User: What surface of L-rhamnose mutarotase does this nanobody cover?

Target: MQRVCFLLKVRRDRIAEYRERHAAVWPEMCEALSATGWHNYSLFLRDDGLLVGYLETEDFAAARSGMEATEVNARWQAEMGPLFESLDGDRPDEAMKPLTEVFHLA

Starting binder: EVQLVESGGGLVQPGRSLTLSCAASGSSLMSGFAGWYRQAPGKQRELVAAIAGKHTVYADSVKGRFTISRDNAKNSIYLQMNSLRPEDTALYYCARGGSFITGTLYWGQGTQVTVSS

In silico complex, binder last:
């Protein structure tokens, strides 16, 4: 089981919309996440738009690939993409990398 | 270092057609999400059409009139816009998804489409 943590940035002027949409995530989206191996998946939002994602999975590369292949993810990404902005200094390939785990207590 | 360059916009009369092109340089446009968005004056940027793998997504307002396509050899996507209406007037942006399912889009500069008599 891998623990995965990542960062995203929600545009400041879209934070309220982001919160509203995540209060009732589409059931089809939740089903796809579960079916592709996303477990204990949480998103934490700071007041300035910094978004911390955490999940547990058997194989993150497989979980990503599985989710990216679904029709529901294509629709979700199409609607949600405009709400985000790049983190300072981020490049597309760096934004894809999870954070390094430096400590864990079972 | 990914650059997206849109072209093909212009002024057209209602009922006519336009084809928009978006060429990417830098990393590949071929994997993951890519699409077209538009922003009319005073409105938020909205989805027009997107392609991700073998799936396509269209806004309801353009279904049956617009078609998105991708040319992997040219690292490009296209938007064929038929039966244009005044409501389609907007700045049209090409967008590329990052690697993550809810991640940042990377935008081109936009190309203006104006549909007017």
């Amino acid at each position: 089981m891998q623990r995965v943590c990542f960062l995203l940035k929600v545009r400041r002027d879209r934070i309220a919309e982001y919160r509203e949409r995540h209060a009732a995530v589409w059931p089809e989206m939740c089903e796809a996440l579960s079916a592709t191996g996303w477990h204990n998946y949480s998103l934490f939002l700071r007041d300035d738009g910094l978004l911390v994602g955490y999940l547990e999975t058997e194989d993150f590369a497989a979980a990503r690939s599985g989710m990216e292949a679904t029709e529901v993810n294509a629709r979700w990404q199409a609607e949600m993409g405009p709400l985000f902005e790049s983190l300072d200094g981020d490049r597309p390939d760096e934004a894809m990398k999870p954070l390094t785990e430096v400590f864990h207590l079972a | 270092e990914v650059q997206l360059v849109e072209s093909g916009g212009g002024l057209v009369q209602p009922g006519r057609s336009l084809t928009l092109s978006c060429a990417a340089s830098g990393s590949s446009l071929m994997s993951g999400f890519a699409g077209w968005y538009r922003q009319a004056p005073g409105k938020q940027r909205e989805l027009v059409a997107a392609i991700a793998g073998k799936h396509t997504v269209y806004a309801d307002s353009v279904k049956g009139r617009f078609t998105i396509s991708r040319d992997n050899a040219k690292n490009s996507i296209y938007l064929q816009m038929n039966s244009l209406r005044p409501e389609d007037t907007a700045l049209y942006y090409c967008a590329r998804g990052g690697s993550f399912i809810t991640g940042t889009l990377y935008w081109g500069q936009g190309t203006q489409v104006t549909v007017s008599s």

Advisor: It covers a largely helical stretch from target Arg64 to Pro82, plus nearby loops, numbering each chain sequentially rather than by an antibody scheme. All structures and binding outcomes here are computed, not measured.

User: Explain what mutating the binder's serine 99 to isoleucine and tyrosine 106 to asparagine does.

Advisor: The pair greatly impairs predicted binding. Originally, Ser99's backbone hydrogen-bonds to target Arg64 and Tyr106 rests on target Pro92. The variant cannot be placed reliably, so contacts don't explain the loss.

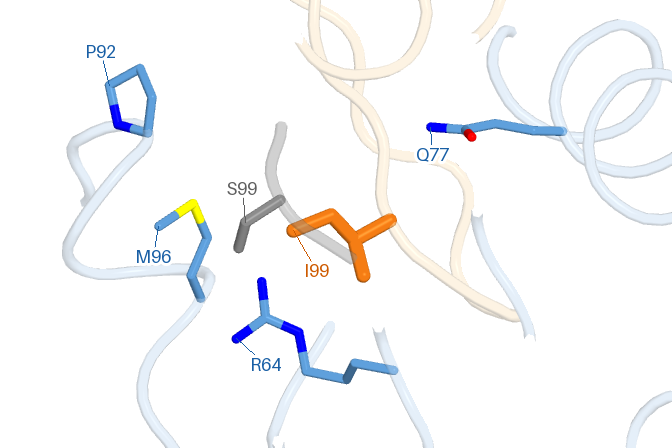
Serine 99 to isoleucine, overlaid on the earlier pose near target Arg64 and Pro92, with the old side chain gray, the new orange and target residues blue. Each close-up shows one of several predicted models, with close polar atoms joined by dashes; the description keeps to bonds found in a majority of the models.

User: Would you expect phenylalanine 33 to asparagine, isoleucine 101 to asparagine, threonine 104 to histidine and leucine 105 to lysine to help?

Advisor: No, they are predicted to hinder engagement severely, and no dependable pose emerges. Polar replacements may spoil the packing against target Ala78, Trp38, Phe84 and Pro82, though no single mutation can be blamed.

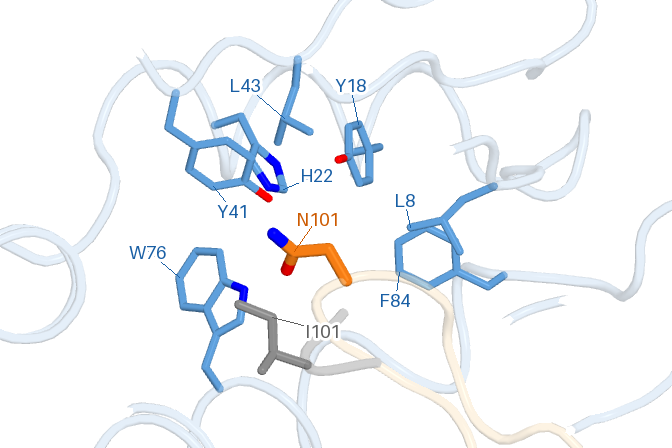
Isoleucine 101 to asparagine, overlaid on the earlier pose near target Tyr41, Trp76 and Phe84.

User: Suppose alanine 52 to leucine were introduced. What would happen?

Advisor: Predicted binding improves. This CDR2 residue keeps touching target Ala74 and now reaches Asn73, suggesting that a longer side chain covers the helix better. This becomes the parent sequence, on which further mutations build.

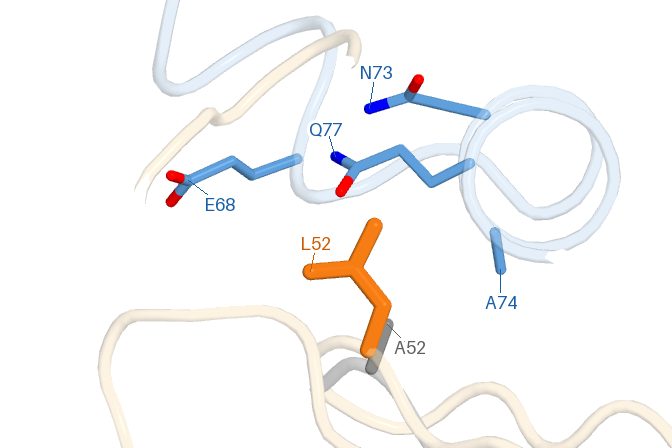
Alanine 52 to leucine, beside target Asn73 and Ala74.

User: Explain what threonine 104 to proline and leucine 105 to phenylalanine do.

Advisor: They enhance modelled binding, and both join the parent sequence. In CDR3, Pro104 keeps target Glu85 and trades Ser86 for Phe84, Pro92 and Ala95, while Phe105 covers target Gly81 and Pro82 like leucine. Broader nonpolar contact may explain their joint gain.

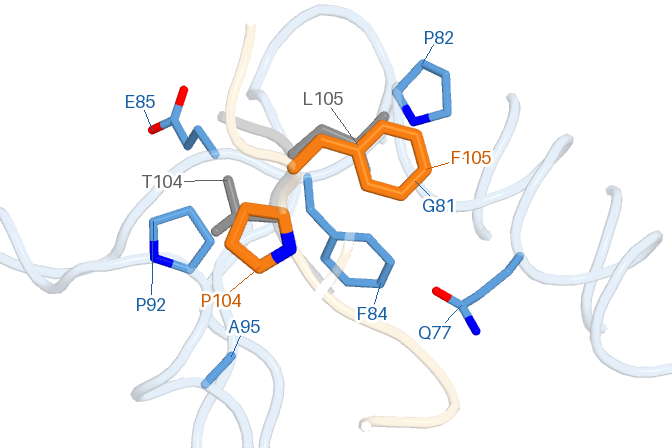
Threonine 104 to proline and leucine 105 to phenylalanine, with target Gly81, Pro82, Phe84 and Pro92.

User: Would glycine 97 to glutamate and glycine 103 to arginine help engagement?

Advisor: No, the prediction is much worse. Both glycines only graze the target. Arg103 hydrogen-bonds to the backbone of target Pro92 and Glu94, but Glu97 finds no stable partner and neighboring binder residues lose contacts, perhaps through crowding.

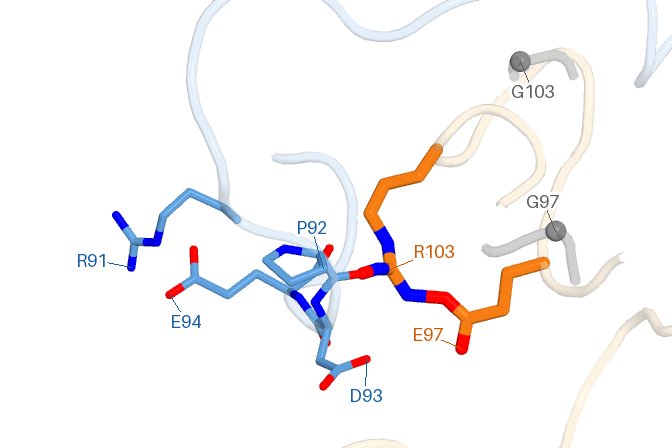
Glycine 103 to arginine and glycine 97 to glutamate near target Pro92 and Glu94, with the old binder overlaid on the new pose.

User: What if we mutate tyrosine 106 to phenylalanine?

Advisor: Little change is predicted, and the parent sequence stays. Hydrogen bonds to target Arg91 and Asp93 vanish, but the ring still lies against Pro92 and Asp93, so the hydroxyl seems dispensable.

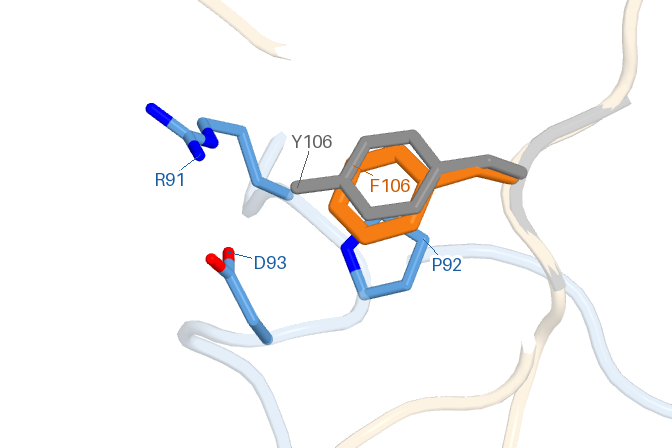
Tyrosine 106 to phenylalanine, beside target Arg91, Pro92 and Asp93.

User: Explain the effect of alanine 50 to valine with isoleucine 101 to valine.

Advisor: They impair computed binding. Val50 meets target Ala78 more fully, while the shorter Val101 keeps target Trp38 and Met67 but loses Asn73. Either mutation could be responsible.

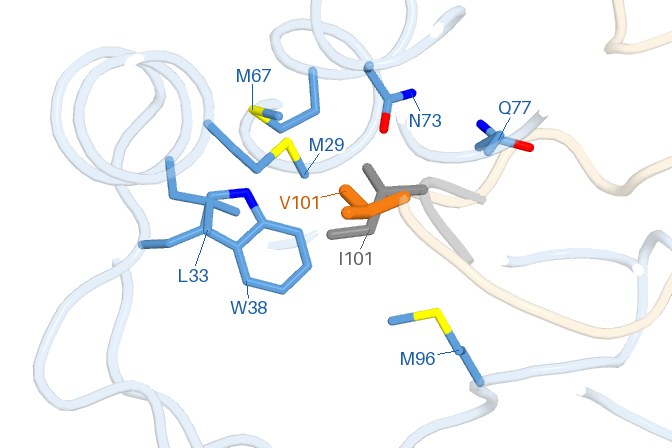
Isoleucine 101 to valine, with target Trp38, Met67 and Asn73.

User: Would you expect glycine 97 to serine, isoleucine 101 to proline, proline 104 to threonine and phenylalanine 105 to leucine to help?

Advisor: No, predicted engagement seems unaffected, so none is kept. Ser97 and Leu105 preserve their predecessors' contacts. Pro101 keeps target Trp38 and shifts toward Phe6, Arg64 and Met96, while Thr104 loses packing but hydrogen-bonds to target Glu85's backbone. Gains and losses may cancel.

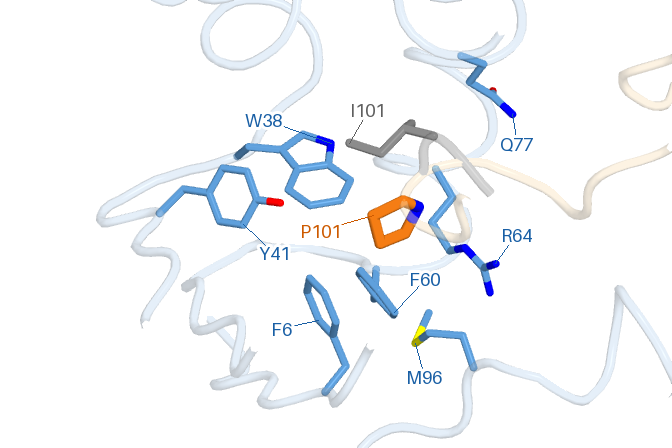
Isoleucine 101 to proline, with target Phe6, Trp38, Arg64 and Met96.

User: Suppose this round introduces phenylalanine 105 to serine.

Advisor: Binding is expected to weaken sharply. The ring's contact with target Gly81 and Pro82 disappears, serine merely brushes Pro92, and the binder shifts position. That patch apparently needs a sizeable hydrophobic partner.

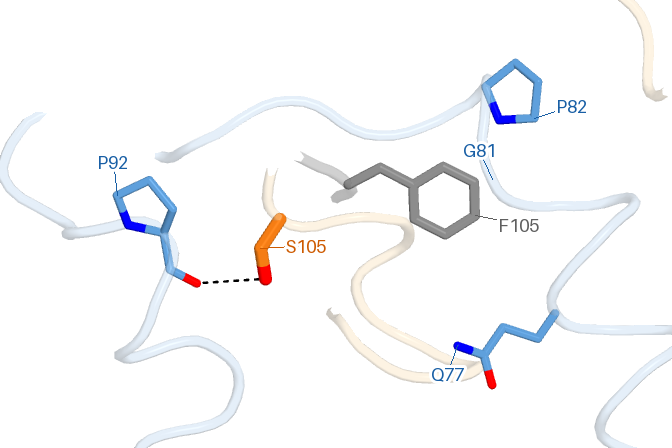
Phenylalanine 105 to serine, with target Gly81, Pro82 and Pro92.

User: Explain what leucine 52 to valine does.

Advisor: It impairs predicted binding. Leucine in the parent sequence spans target Glu68, Asn73 and Ala74, whereas valine, like the original alanine, reaches only Ala74. Length again seems to matter.

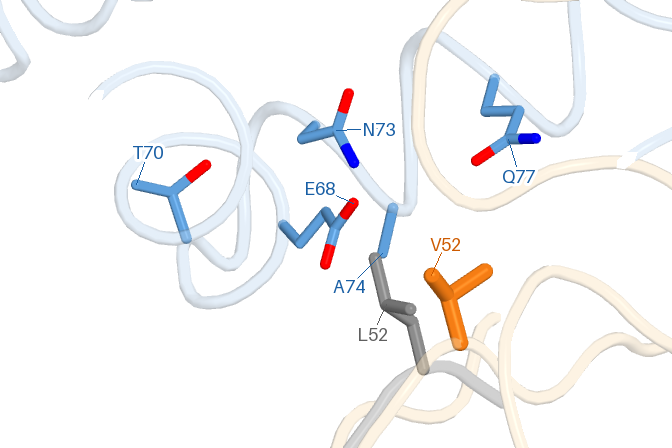
Leucine 52 to valine, beside target Glu68, Asn73 and Ala74.

User: Would lysine 54 to arginine, histidine 55 to asparagine, glycine 97 to serine and serine 99 to glycine help?

Advisor: No, modelled engagement is about the same, and the parent sequence stands. Asn55 preserves histidine's hydrogen bond to target Ala69's backbone, and the other positions have little contact before or after, which probably explains the tolerance.

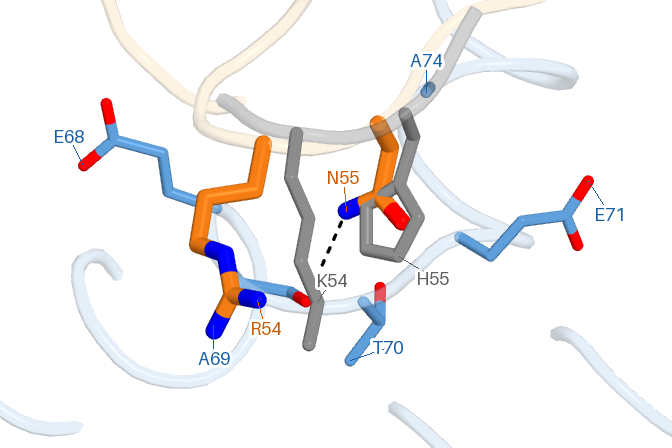
Histidine 55 to asparagine and lysine 54 to arginine, with target Ala69 and Glu71.

User: Suppose we introduce phenylalanine 33 to leucine, histidine 55 to asparagine, phenylalanine 100 to asparagine and threonine 102 to phenylalanine.

Advisor: Binding is predicted to improve, and all four enter the parent sequence. Where Thr102 touches target Leu8 and Phe84, Phe102 settles among Met29, Trp38, Trp76 and Met96, a hydrophobic pocket suited to a ring. Asn100 exchanges packing for hydrogen bonds to target Arg64 and Ala95's backbone. Leu33 retains target Gln77 and Ala78, while Asn55 keeps only target Glu71. This round cannot apportion the credit.

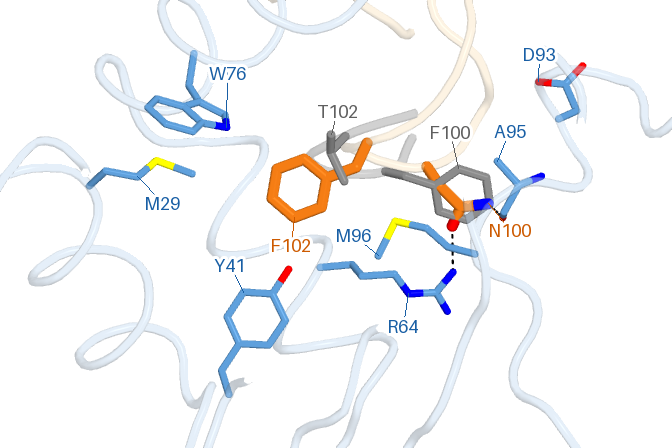
Phenylalanine 100 to asparagine and threonine 102 to phenylalanine, with target Met29, Arg64, Trp76 and Ala95.

User: Explain what leucine 52 to valine does together with phenylalanine 102 to valine.

Advisor: They greatly impair computed binding. Val102 leaves the pocket for target Phe84, and Val52 loses target Glu68. Val52 alone costs less in an earlier background, which suggests that losing the ring adds to the damage.

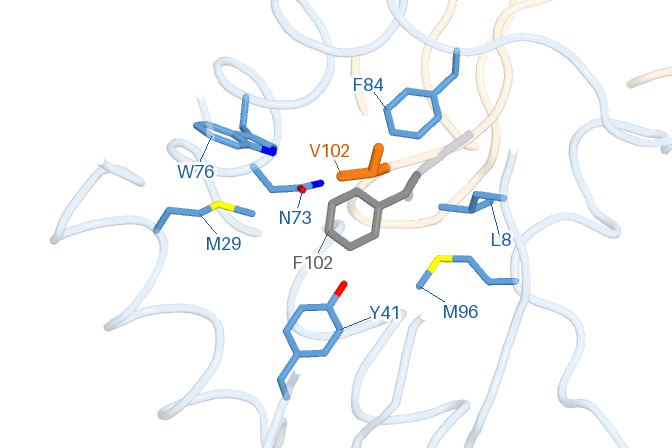
Phenylalanine 102 to valine, with target Met29, Trp76, Phe84 and Met96.

User: Would you expect asparagine 100 to leucine and phenylalanine 105 to threonine to help?

Advisor: No, they are expected to hinder engagement badly. Leucine's side chain cannot make Asn100's hydrogen bonds. Thr105 bonds to target Gly81's backbone but loses Gln77 and Pro82, echoing serine there. Both mutations may contribute.

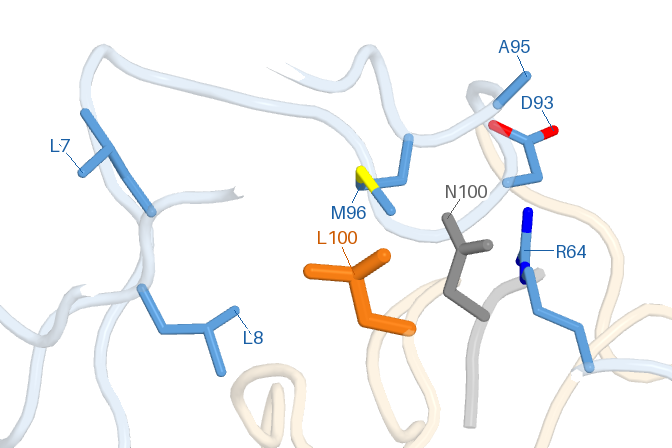
Asparagine 100 to leucine, with target Arg64, Ala95 and Met96.

User: What would happen with asparagine 100 to tyrosine and tyrosine 106 to arginine?

Advisor: Predicted binding weakens. Tyr100 lies against target Arg64 and Ala95 without asparagine's hydrogen bonds. Arg106 keeps target Pro92 and forms a salt bridge with Asp93, apparently without a net benefit.

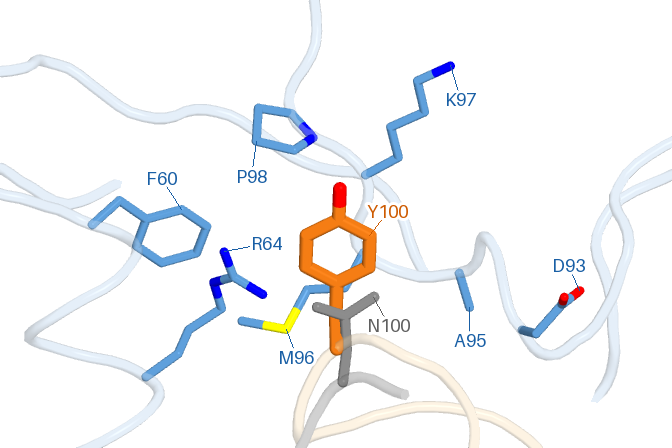
Asparagine 100 to tyrosine, with target Arg64, Ala95, Met96 and Lys97.

User: Explain what glycine 103 to isoleucine does.

Advisor: It severely impairs modelled binding. Isoleucine presses on target Ala95, which glycine only skims, while binder Ser99 and Asn100 lose their hydrogen bonds to target Asp93 and Arg64, respectively. As with arginine, bulk here probably distorts the loop.

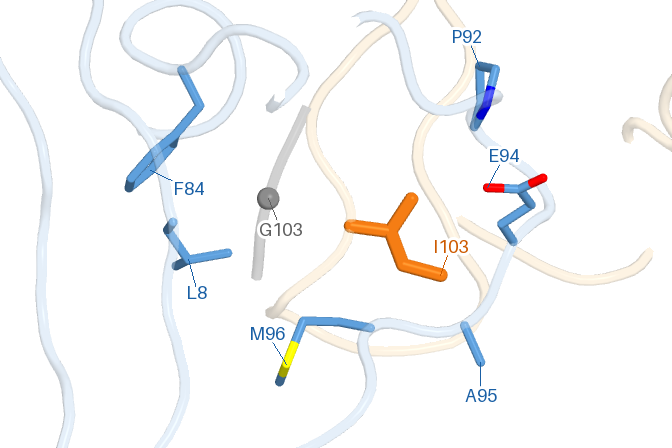
Glycine 103 to isoleucine, with target Leu8, Phe84 and Ala95.

User: Which design comes out best, and what does this target want?

Advisor: The parent sequence carrying Leu33, Leu52, Asn55, Asn100, Phe102, Pro104 and Phe105 has a confidently modelled interface and is predicted to bind far better than the start.

Best design: EVQLVESGGGLVQPGRSLTLSCAASGSSLMSGLAGWYRQAPGKQRELVAAILGKNTVYADSVKGRFTISRDNAKNSIYLQMNSLRPEDTALYYCARGGSNIFGPFYWGQGTQVTVSS

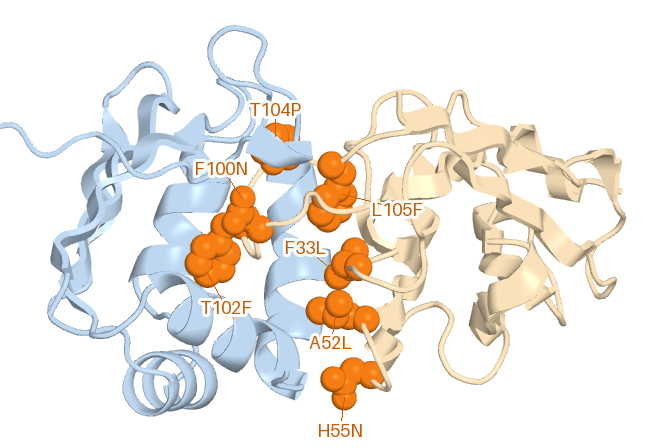
The whole final complex, with the target pale blue, the binder pale orange and side chains that differ from the start as orange spheres.

The predictions favor an interface carried largely by the binder's CDR3: an aromatic ring at 102 for the target's methionine and tryptophan pocket, and phenylalanine or leucine at 105 over target Gly81 and Pro82. In CDR2, they favor leucine's reach at 52. Hydrogen-bonding Asn100 and nonpolar Pro104 also suit the binder, though neither is tested alone, and either tyrosine or phenylalanine serves at 106. They argue against shortening binder residues 52 or 102, placing a small polar residue at 105, or replacing Gly103 with anything bulky.